# Mutating a nanobody against an AbiEii/AbiGii family toxin

The target is a nucleotidyl transferase AbiEii/AbiGii toxin family protein from Actinomycetota.

Target sequence: MLLDSYANAAADRRSKQNMLRFHRIWIGDPMETLRTEMAPALLKSNCDWATTGAGASLLMVPYLTEVTRIDLYVDAELMSNPTRLSSLLGARIVEHGQVIEVRELPTVMSVNGPVVEGIQVALPIRVYADLLAAGGRWAEAAQHLREDLGDRTQA

Starting nanobody, numbered sequentially along the chain: QVQLQESGGGLVQAGGSLRLSCAASGTTSSINTMGWYRQAPGKERELVASIYGSIFKNYADSVKGRFTISRDNAKNTVYLQMNSLKPEDTAVYYCAVKLKRLSLREPPKDYWGQGTQVTVSS

Predicted starting complex, target first:
């Protein structure tokens, strides 16, 4: 199946990507912080970005009931400037104990996902692949998303 | 490069229904998202509903459960089924489309219809 082939290739590339790790204390819900603080700041930066992982899954299908980590793709300019990212996210760079993971956007197509409540979601097939690669509850969420992706893979 | 033609507005009694249609023509293969916005006198334009692809739908809280957005890919047409209409739904309704980004150097491109009046009498 083309979806599974895409997911396998995307998982392999993701495992090889550099990642920046950040920590912050949430005032309430991580998704509320993303919606009201981080997404607006990223939008004002004039750089391209999208969310993936559990947060993206929750915005698209209501399966996961708790999101404890925010996963983002940002353009190469932001990836090369961790201090600017730290400021935009209201977070500190860490080696471990991160609650925010940031990777470089794999392609321009990754910003062509839906926008939900002002939050740019990554391309749904990318979100599916990212959820599968993470395993556990995230892989379960991926199966709930898969039904919607069937419609999107048809011409 | 995309032209939008709206229809289906009008006058309706509270509790009634209307179905808005918006047909897209021109370079439609690059459409990413289609949606409906509305603007009441003295208020800012607000999102009513949007559809990404054929399945991912998003609604304003004020219309959830009453309005349904759908898309006919063969006709490049988006619909808004409006049920249980209330006087506060009175507004000019605008169709909008957002094109796919093919380059990060280009700004997003949005196209808007002319608007169609919906009036809900009590």
């Amino acid at each position: 199946m083309l979806l599974d082939s895409y997911a396998n290739a995307a998982a392999d590339r993701r495992s090889k990507q550099n990642m920046l790790r950040f920590h912050r204390i949430w005032i309430g819900d991580p998704m509320e912080t993303l919606r009201t603080e981080m997404a607006p700041a990223l939008l004002k930066s004039n750089c391209d970005w999208a969310t993936t992982g559990a947060g993206a899954s929750l915005l698209m299908v209501p399966y996961l009931t708790e999101v404890t980590r925010i996963d983002l793709y940002v353009d190469a300019e932001l990836m090369s400037n961790p201090t600017r990212l730290s400021s935009l996210l209201g977070a500190r760079i860490v080696e471990h104990g991160q609650v925010i993971e940031v990777r470089e956007l794999p392609t321009v197509m990754s910003v062509n996902g839906p926008v939900v409540e002002g939050i740019q979601v990554a391309l749904p097939i990318r979100v599916y692949a990212d959820l599968l690669a993470a395993g556990g509850r995230w892989a379960e969420a991926a199966q709930h998303l898969r039904e919607d992706l069937g419609d999107r893979t048809q011409a | 490069q995309v032209q939008l033609q709206e229809s289906g507005g009008g006058l309706v009694q509270a509790g009634g229904s209307l179905r808005l249609s918006c047909a897209a023509s021109g370079t439609t293969s690059s459409i990413n998202t289609m949606g409906w916005y509305r603007q009441a006198p003295g208020k800012e334009r607000e999102l009513v509903a949007s559809i990404y692809g054929s399945i991912f739908k998003n609604y304003a809280d004020s219309v959830k459960g009453r309005f349904t957005i759908s898309r006919d890919n063969a006709k490049n047409t988006v619909y808004l089924q409006m049920n249980s209409l209330k006087p506060e739904d009175t507004a000019v309704y605008y169709c909008a489309v957002k094109l796919k980004r093919l380059s990060l150097r280009e700004p997003p491109k949005d196209y808007w219809g002319q608007g169609t009046q919906v009036t809900v009498s009590s």

All structures and binding outcomes here are computed predictions, not measurements.

## Trial 1: L104P in CDR3

The first mutation is L104->P, and predicted binding improves. Binder L104 rests against target D48 and V108, which proline only grazes. Its neighbours gain, however: binder L102 meets target M109, and binder R105 forms a backbone hydrogen bond to target D48 and a salt bridge with D75. Binder F56 loses contact with target R152.

Proline restricts the backbone and may hold the loop in a more useful shape. This variant becomes the parent sequence, the best design so far, on which new mutations are made.

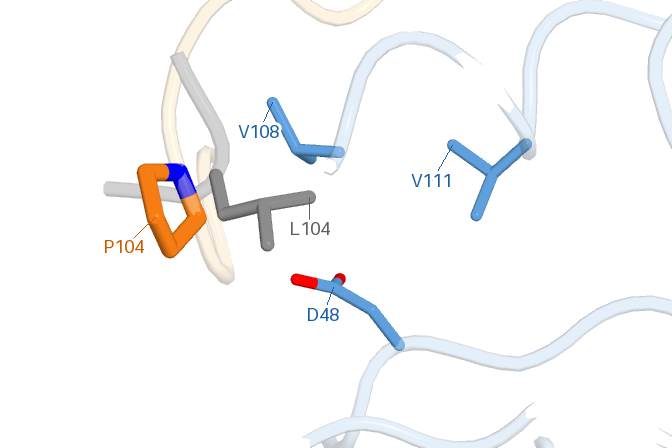
L104->P near target D48, V108 and V111, with the old side chain gray, the new one orange and target residues blue. Only one of the repeated predictions is pictured each time, with dashes for its possible hydrogen bonds; the description keeps to bonds found in a majority of the models.

## Trial 2: I55->W, K100->A and S103->R

The binder bearing I55->W, K100->A and S103->R is predicted to far outperform the parent sequence. In CDR2, I55 contacts only target D148, whereas W55 spreads across M60, P124, D148, L149 and R152. Binder A100 touches target N112 less than lysine does, and position 103 stays marginal. Elsewhere, binder N32 gains a hydrogen bond to the target N112 backbone, and binder F56 reaches target P114 and V116.

Tryptophan's broad ring plausibly suits this partly nonpolar patch, although this trial cannot apportion credit. All three mutations are carried forward.

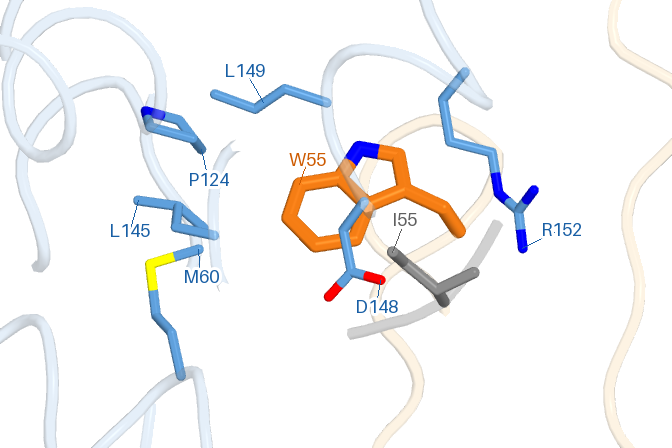
I55->W beside target M60, P124, D148, L149 and R152.

## Trial 3: Y52->R, S54->Y and A100->K

Once Y52->R, S54->Y and A100->K are introduced, the nanobody is predicted to bind far more weakly. It cannot be placed reliably, so its new contacts are unknown. In the parent sequence, Y52 hydrogen bonds to the target N112 backbone and lies against N112, G113, P114 and P124, while binder S54 and A100 make little contact. Losing the aromatic ring is a plausible cause, though added bulk at 54 could also matter. The parent sequence stays.

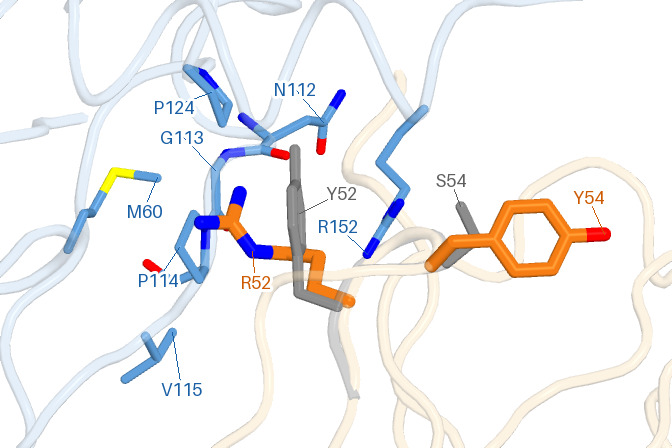
Y52->R and S54->Y overlaid on the parent pose, near target N112, G113, P114 and P124.

## Trial 4: N32->K

With N32->K in CDR1, predicted binding holds. Lysine gives up the hydrogen bond to the target N112 backbone, but leans on that residue and hydrogen bonds to target Q120 and the G113 backbone. Binder A100 also settles against target N112. The new contacts may merely offset the lost bond and the cost of ordering a flexible side chain. N32 is retained.

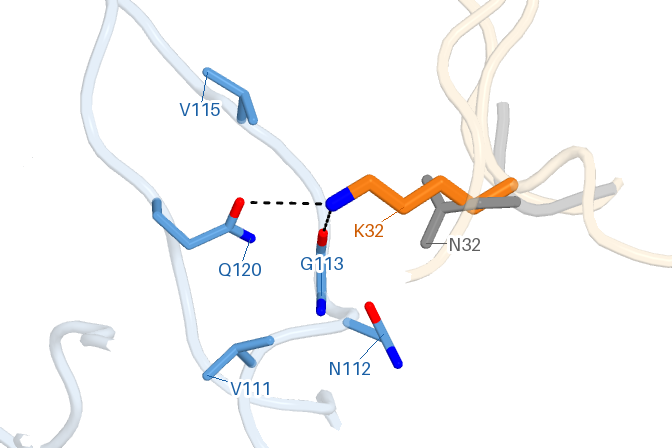
N32->K beside target N112, G113 and Q120.

## Trial 5: Y52->L, S54->M and P104->H

The binder bearing Y52->L, S54->M and P104->H falls far below the parent sequence in predicted binding. No dependable complex emerges. Leucine cannot supply tyrosine's hydrogen bond to target N112, and histidine removes proline's restraint on CDR3. Either could contribute, as could methionine at the previously unengaged position 54. None is kept.

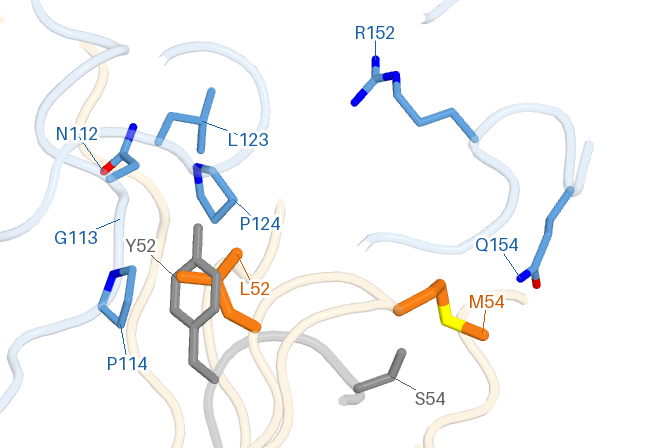
Y52->L and S54->M near target N112, P114, P124 and R152.

## Trial 6: Y52->W

Once Y52->W is introduced, modelled binding is neither tighter nor weaker. Tryptophan preserves the hydrogen bond to the target N112 backbone and covers the same surface around G113, P114 and P124. Both side chains combine an aromatic ring with a hydrogen bond donor, which may be what this site needs. The parent sequence keeps Y52.

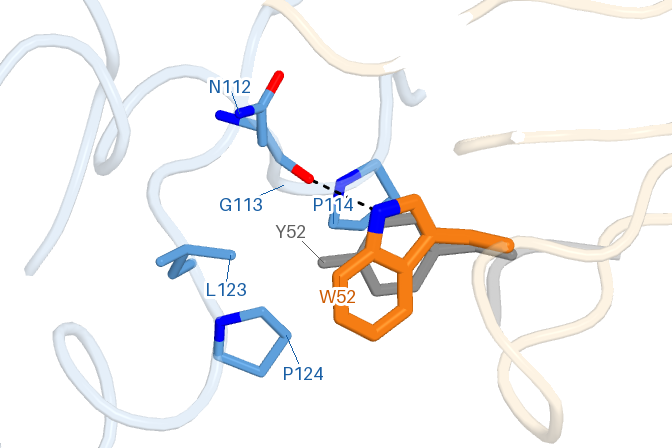
Y52->W beside target N112, G113, P114 and P124.

## Trial 7: W55->D, R101->F and L102->V

Next come W55->D, R101->F and L102->V, and predicted binding worsens sharply. The binder's placement is uncertain, so we reason from the parent sequence. Aspartate would put a negative charge near target D148 in place of a large ring, and phenylalanine cannot keep binder R101's salt bridge to target D48. Valine shortens the side chain facing target M109. These effects cannot be separated here, and the variant is dropped.

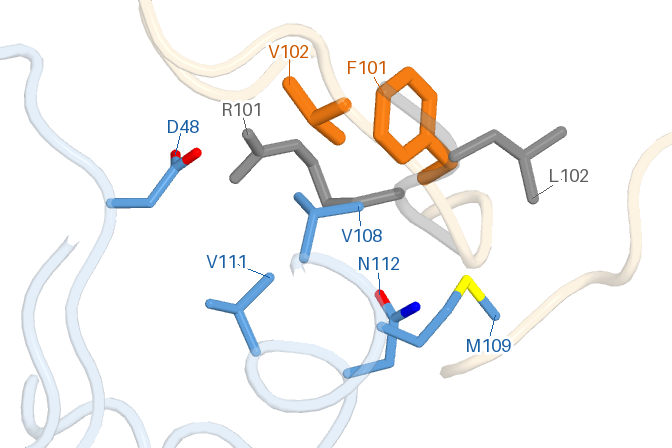
R101->F and L102->V overlaid on the parent pose, near target D48, M109 and V111.

## Trial 8: F56->I

The binder bearing F56->I is predicted to underperform the parent sequence. Isoleucine still meets target M60 and P114 but loses V116. Being hydrophobic seems insufficient here, and phenylalanine's longer, flat side chain probably spans the patch better. F56 stays.

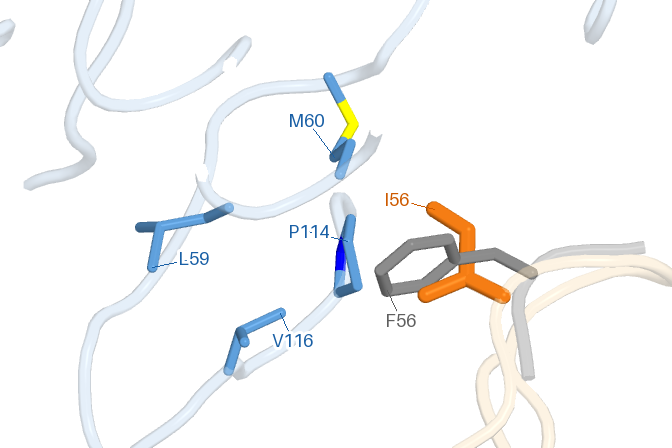
F56->I beside target L59, M60, P114 and V116.

## Trial 9: N32->Y, Y52->N and R105->Y

Once N32->Y, Y52->N and R105->Y are introduced, expected binding becomes much weaker. The prediction settles on no trustworthy arrangement. In the parent sequence, N32 and Y52 both hydrogen bond to the target N112 backbone, while R105 bonds through its backbone to target D48 and now pairs with target E77. Disturbing these polar contacts together may explain the decline. The mutations are discarded.

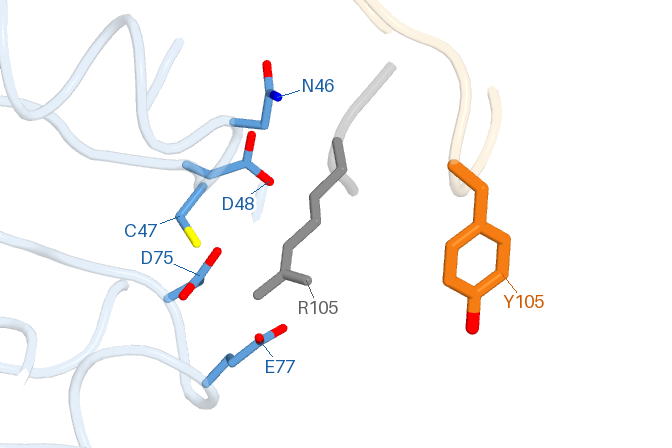
R105->Y overlaid on the parent pose, near target D48, D75 and E77.

## Trial 10: W55->I

For the reversion W55->I, predicted binding worsens. Isoleucine keeps contact with target R152 but gives up M60, P124, D148 and L149. This isolates position 55 and suggests that tryptophan's coverage supplies at least part of the gain in trial 2. W55 remains.

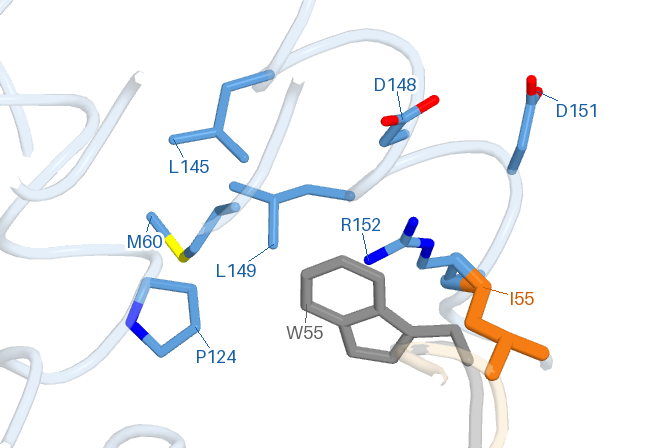
W55->I beside target M60, P124, D148, L149 and R152.

## Trial 11: L102->V, R103->S and D110->Q

The binder bearing L102->V, R103->S and D110->Q is predicted to perform like the parent sequence. Valine still contacts target M109, serine skims target V108 as arginine does, and neither residue at binder position 110 engages the target consistently. These positions appear tolerant, which points suspicion in trial 7 toward W55->D and R101->F. The parent sequence is unchanged.

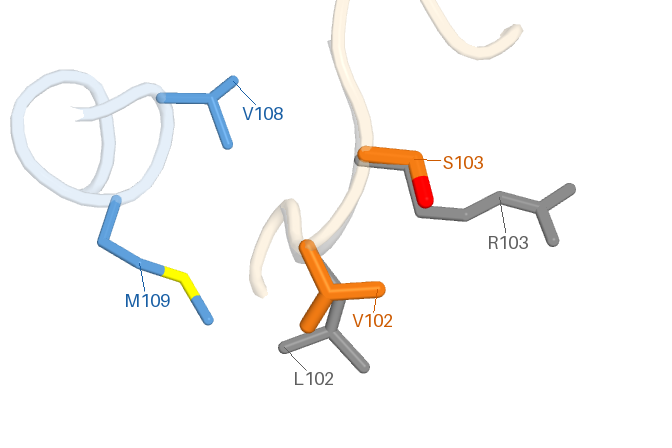
L102->V and R103->S beside target V108 and M109.

## Trial 12: N32->S, W55->S and R101->S

Once N32->S, W55->S and R101->S are introduced, the nanobody becomes a far weaker binder in the prediction. Its position on the target is unresolved. Serine is probably too small to replace binder W55, cannot form the salt bridge to target D48, and may fall short of target N112 from position 32. Each loss could contribute, and none of the mutations is adopted.

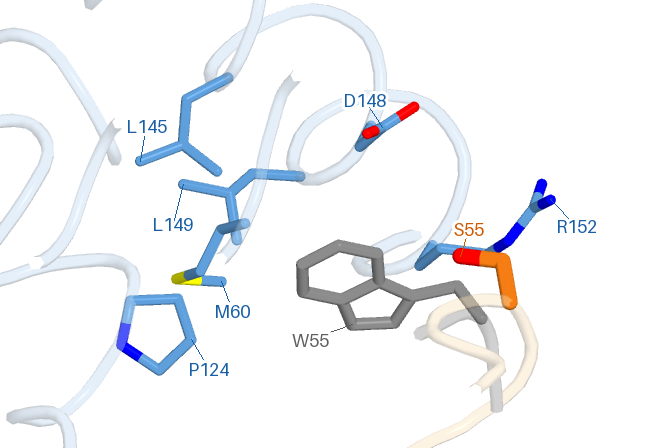
W55->S overlaid on the parent pose, near target M60, P124, D148 and L149.

## Trial 13: Y52->L, F56->L and R101->E

With Y52->L, F56->L and R101->E, computed binding worsens greatly. The nanobody docks differently: L52 meets target M31 and V67, L56 meets target M31, L58 and L59, and E101 just brushes target G136. Removing aromatic rings and reversing the charge facing target D48 probably disfavors the original arrangement. The parent sequence stands.

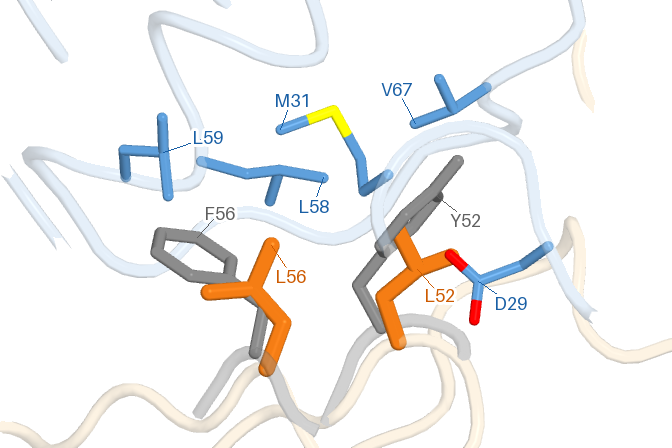
Y52->L and F56->L near target M31, L58, L59 and V67, with the parent binder overlaid on the new pose.

## Trial 14: Y52->P, A100->R and R105->T

The binder bearing Y52->P, A100->R and R105->T is predicted to trail the parent sequence by a wide margin. It yields no reliable bound structure. Proline lacks tyrosine's aromatic ring and donor, threonine cannot form a salt bridge with target E77, and arginine adds bulk near target N112. Any of these might be responsible, and all are set aside.

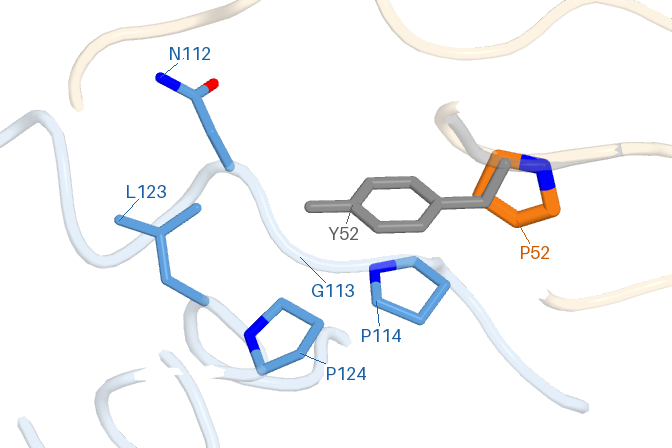
Y52->P overlaid on the parent pose, near target N112, G113, P114 and P124.

## Trial 15: S54->I, N58->V and A100->G

Once S54->I, N58->V and A100->G are introduced, predicted binding becomes far weaker. The complex cannot be modelled with confidence, and the old contacts do not explain why: binder S54 has no stable partner, while N58 and A100 only skirt target V116 and N112, respectively. Altered loop shape is one possibility. The variant is not carried forward.

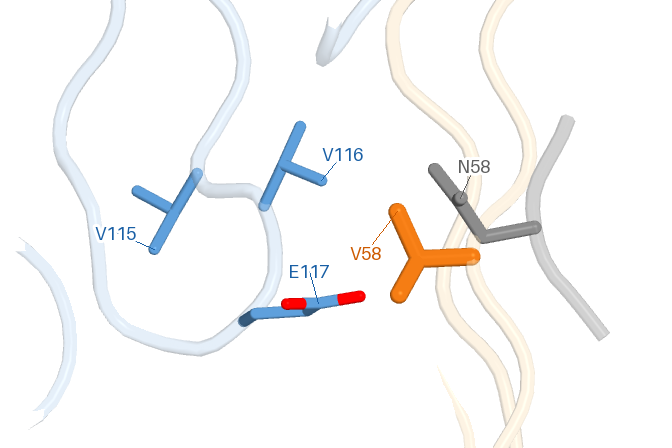
N58->V beside target V115, V116 and E117.

## What the predictions favor

The best design comes from trial 2 and carries I55->W, K100->A, S103->R and L104->P. Its predicted binding is far better than that of the starting nanobody, with moderate confidence in the modelled interface.

Final sequence: QVQLQESGGGLVQAGGSLRLSCAASGTTSSINTMGWYRQAPGKERELVASIYGSWFKNYADSVKGRFTISRDNAKNTVYLQMNSLKPEDTAVYYCAVKLARLRPREPPKDYWGQGTQVTVSS

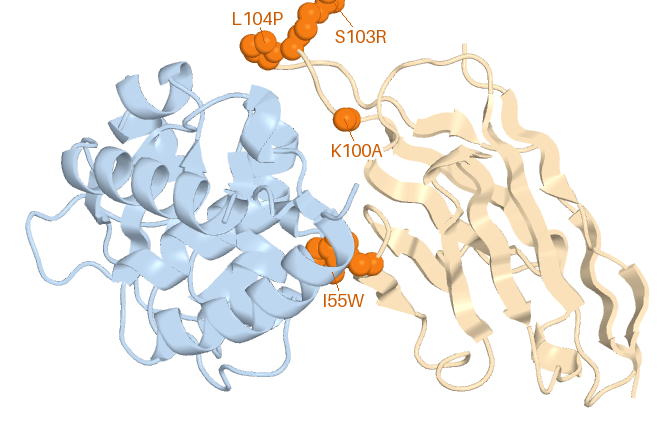
The final complex, with the target pale blue, the binder pale orange and side chains that differ from the start as orange spheres.

The predictions favor an aromatic CDR2. Binder position 52 suits tyrosine or tryptophan, which cover target G113 and P114 and bond to the N112 backbone. Tryptophan at 55 spans the target surface from M60 to R152, and phenylalanine at 56 reaches target V116. Isoleucine does worse at both 55 and 56.

In CDR3, they favor proline at 104 and retain arginines at 101 and 105 opposite target D48 and E77, although neither arginine is tested alone. Binder position 102 accepts leucine or valine against target M109, and positions 103 and 110 appear permissive. In CDR1, asparagine and lysine serve about equally at 32.

The predictions argue against combinations that strip the CDR2 rings or those arginines. Binder S54 also deserves caution despite its lack of steady contacts: every variant that enlarges it fares far worse, though always alongside other mutations.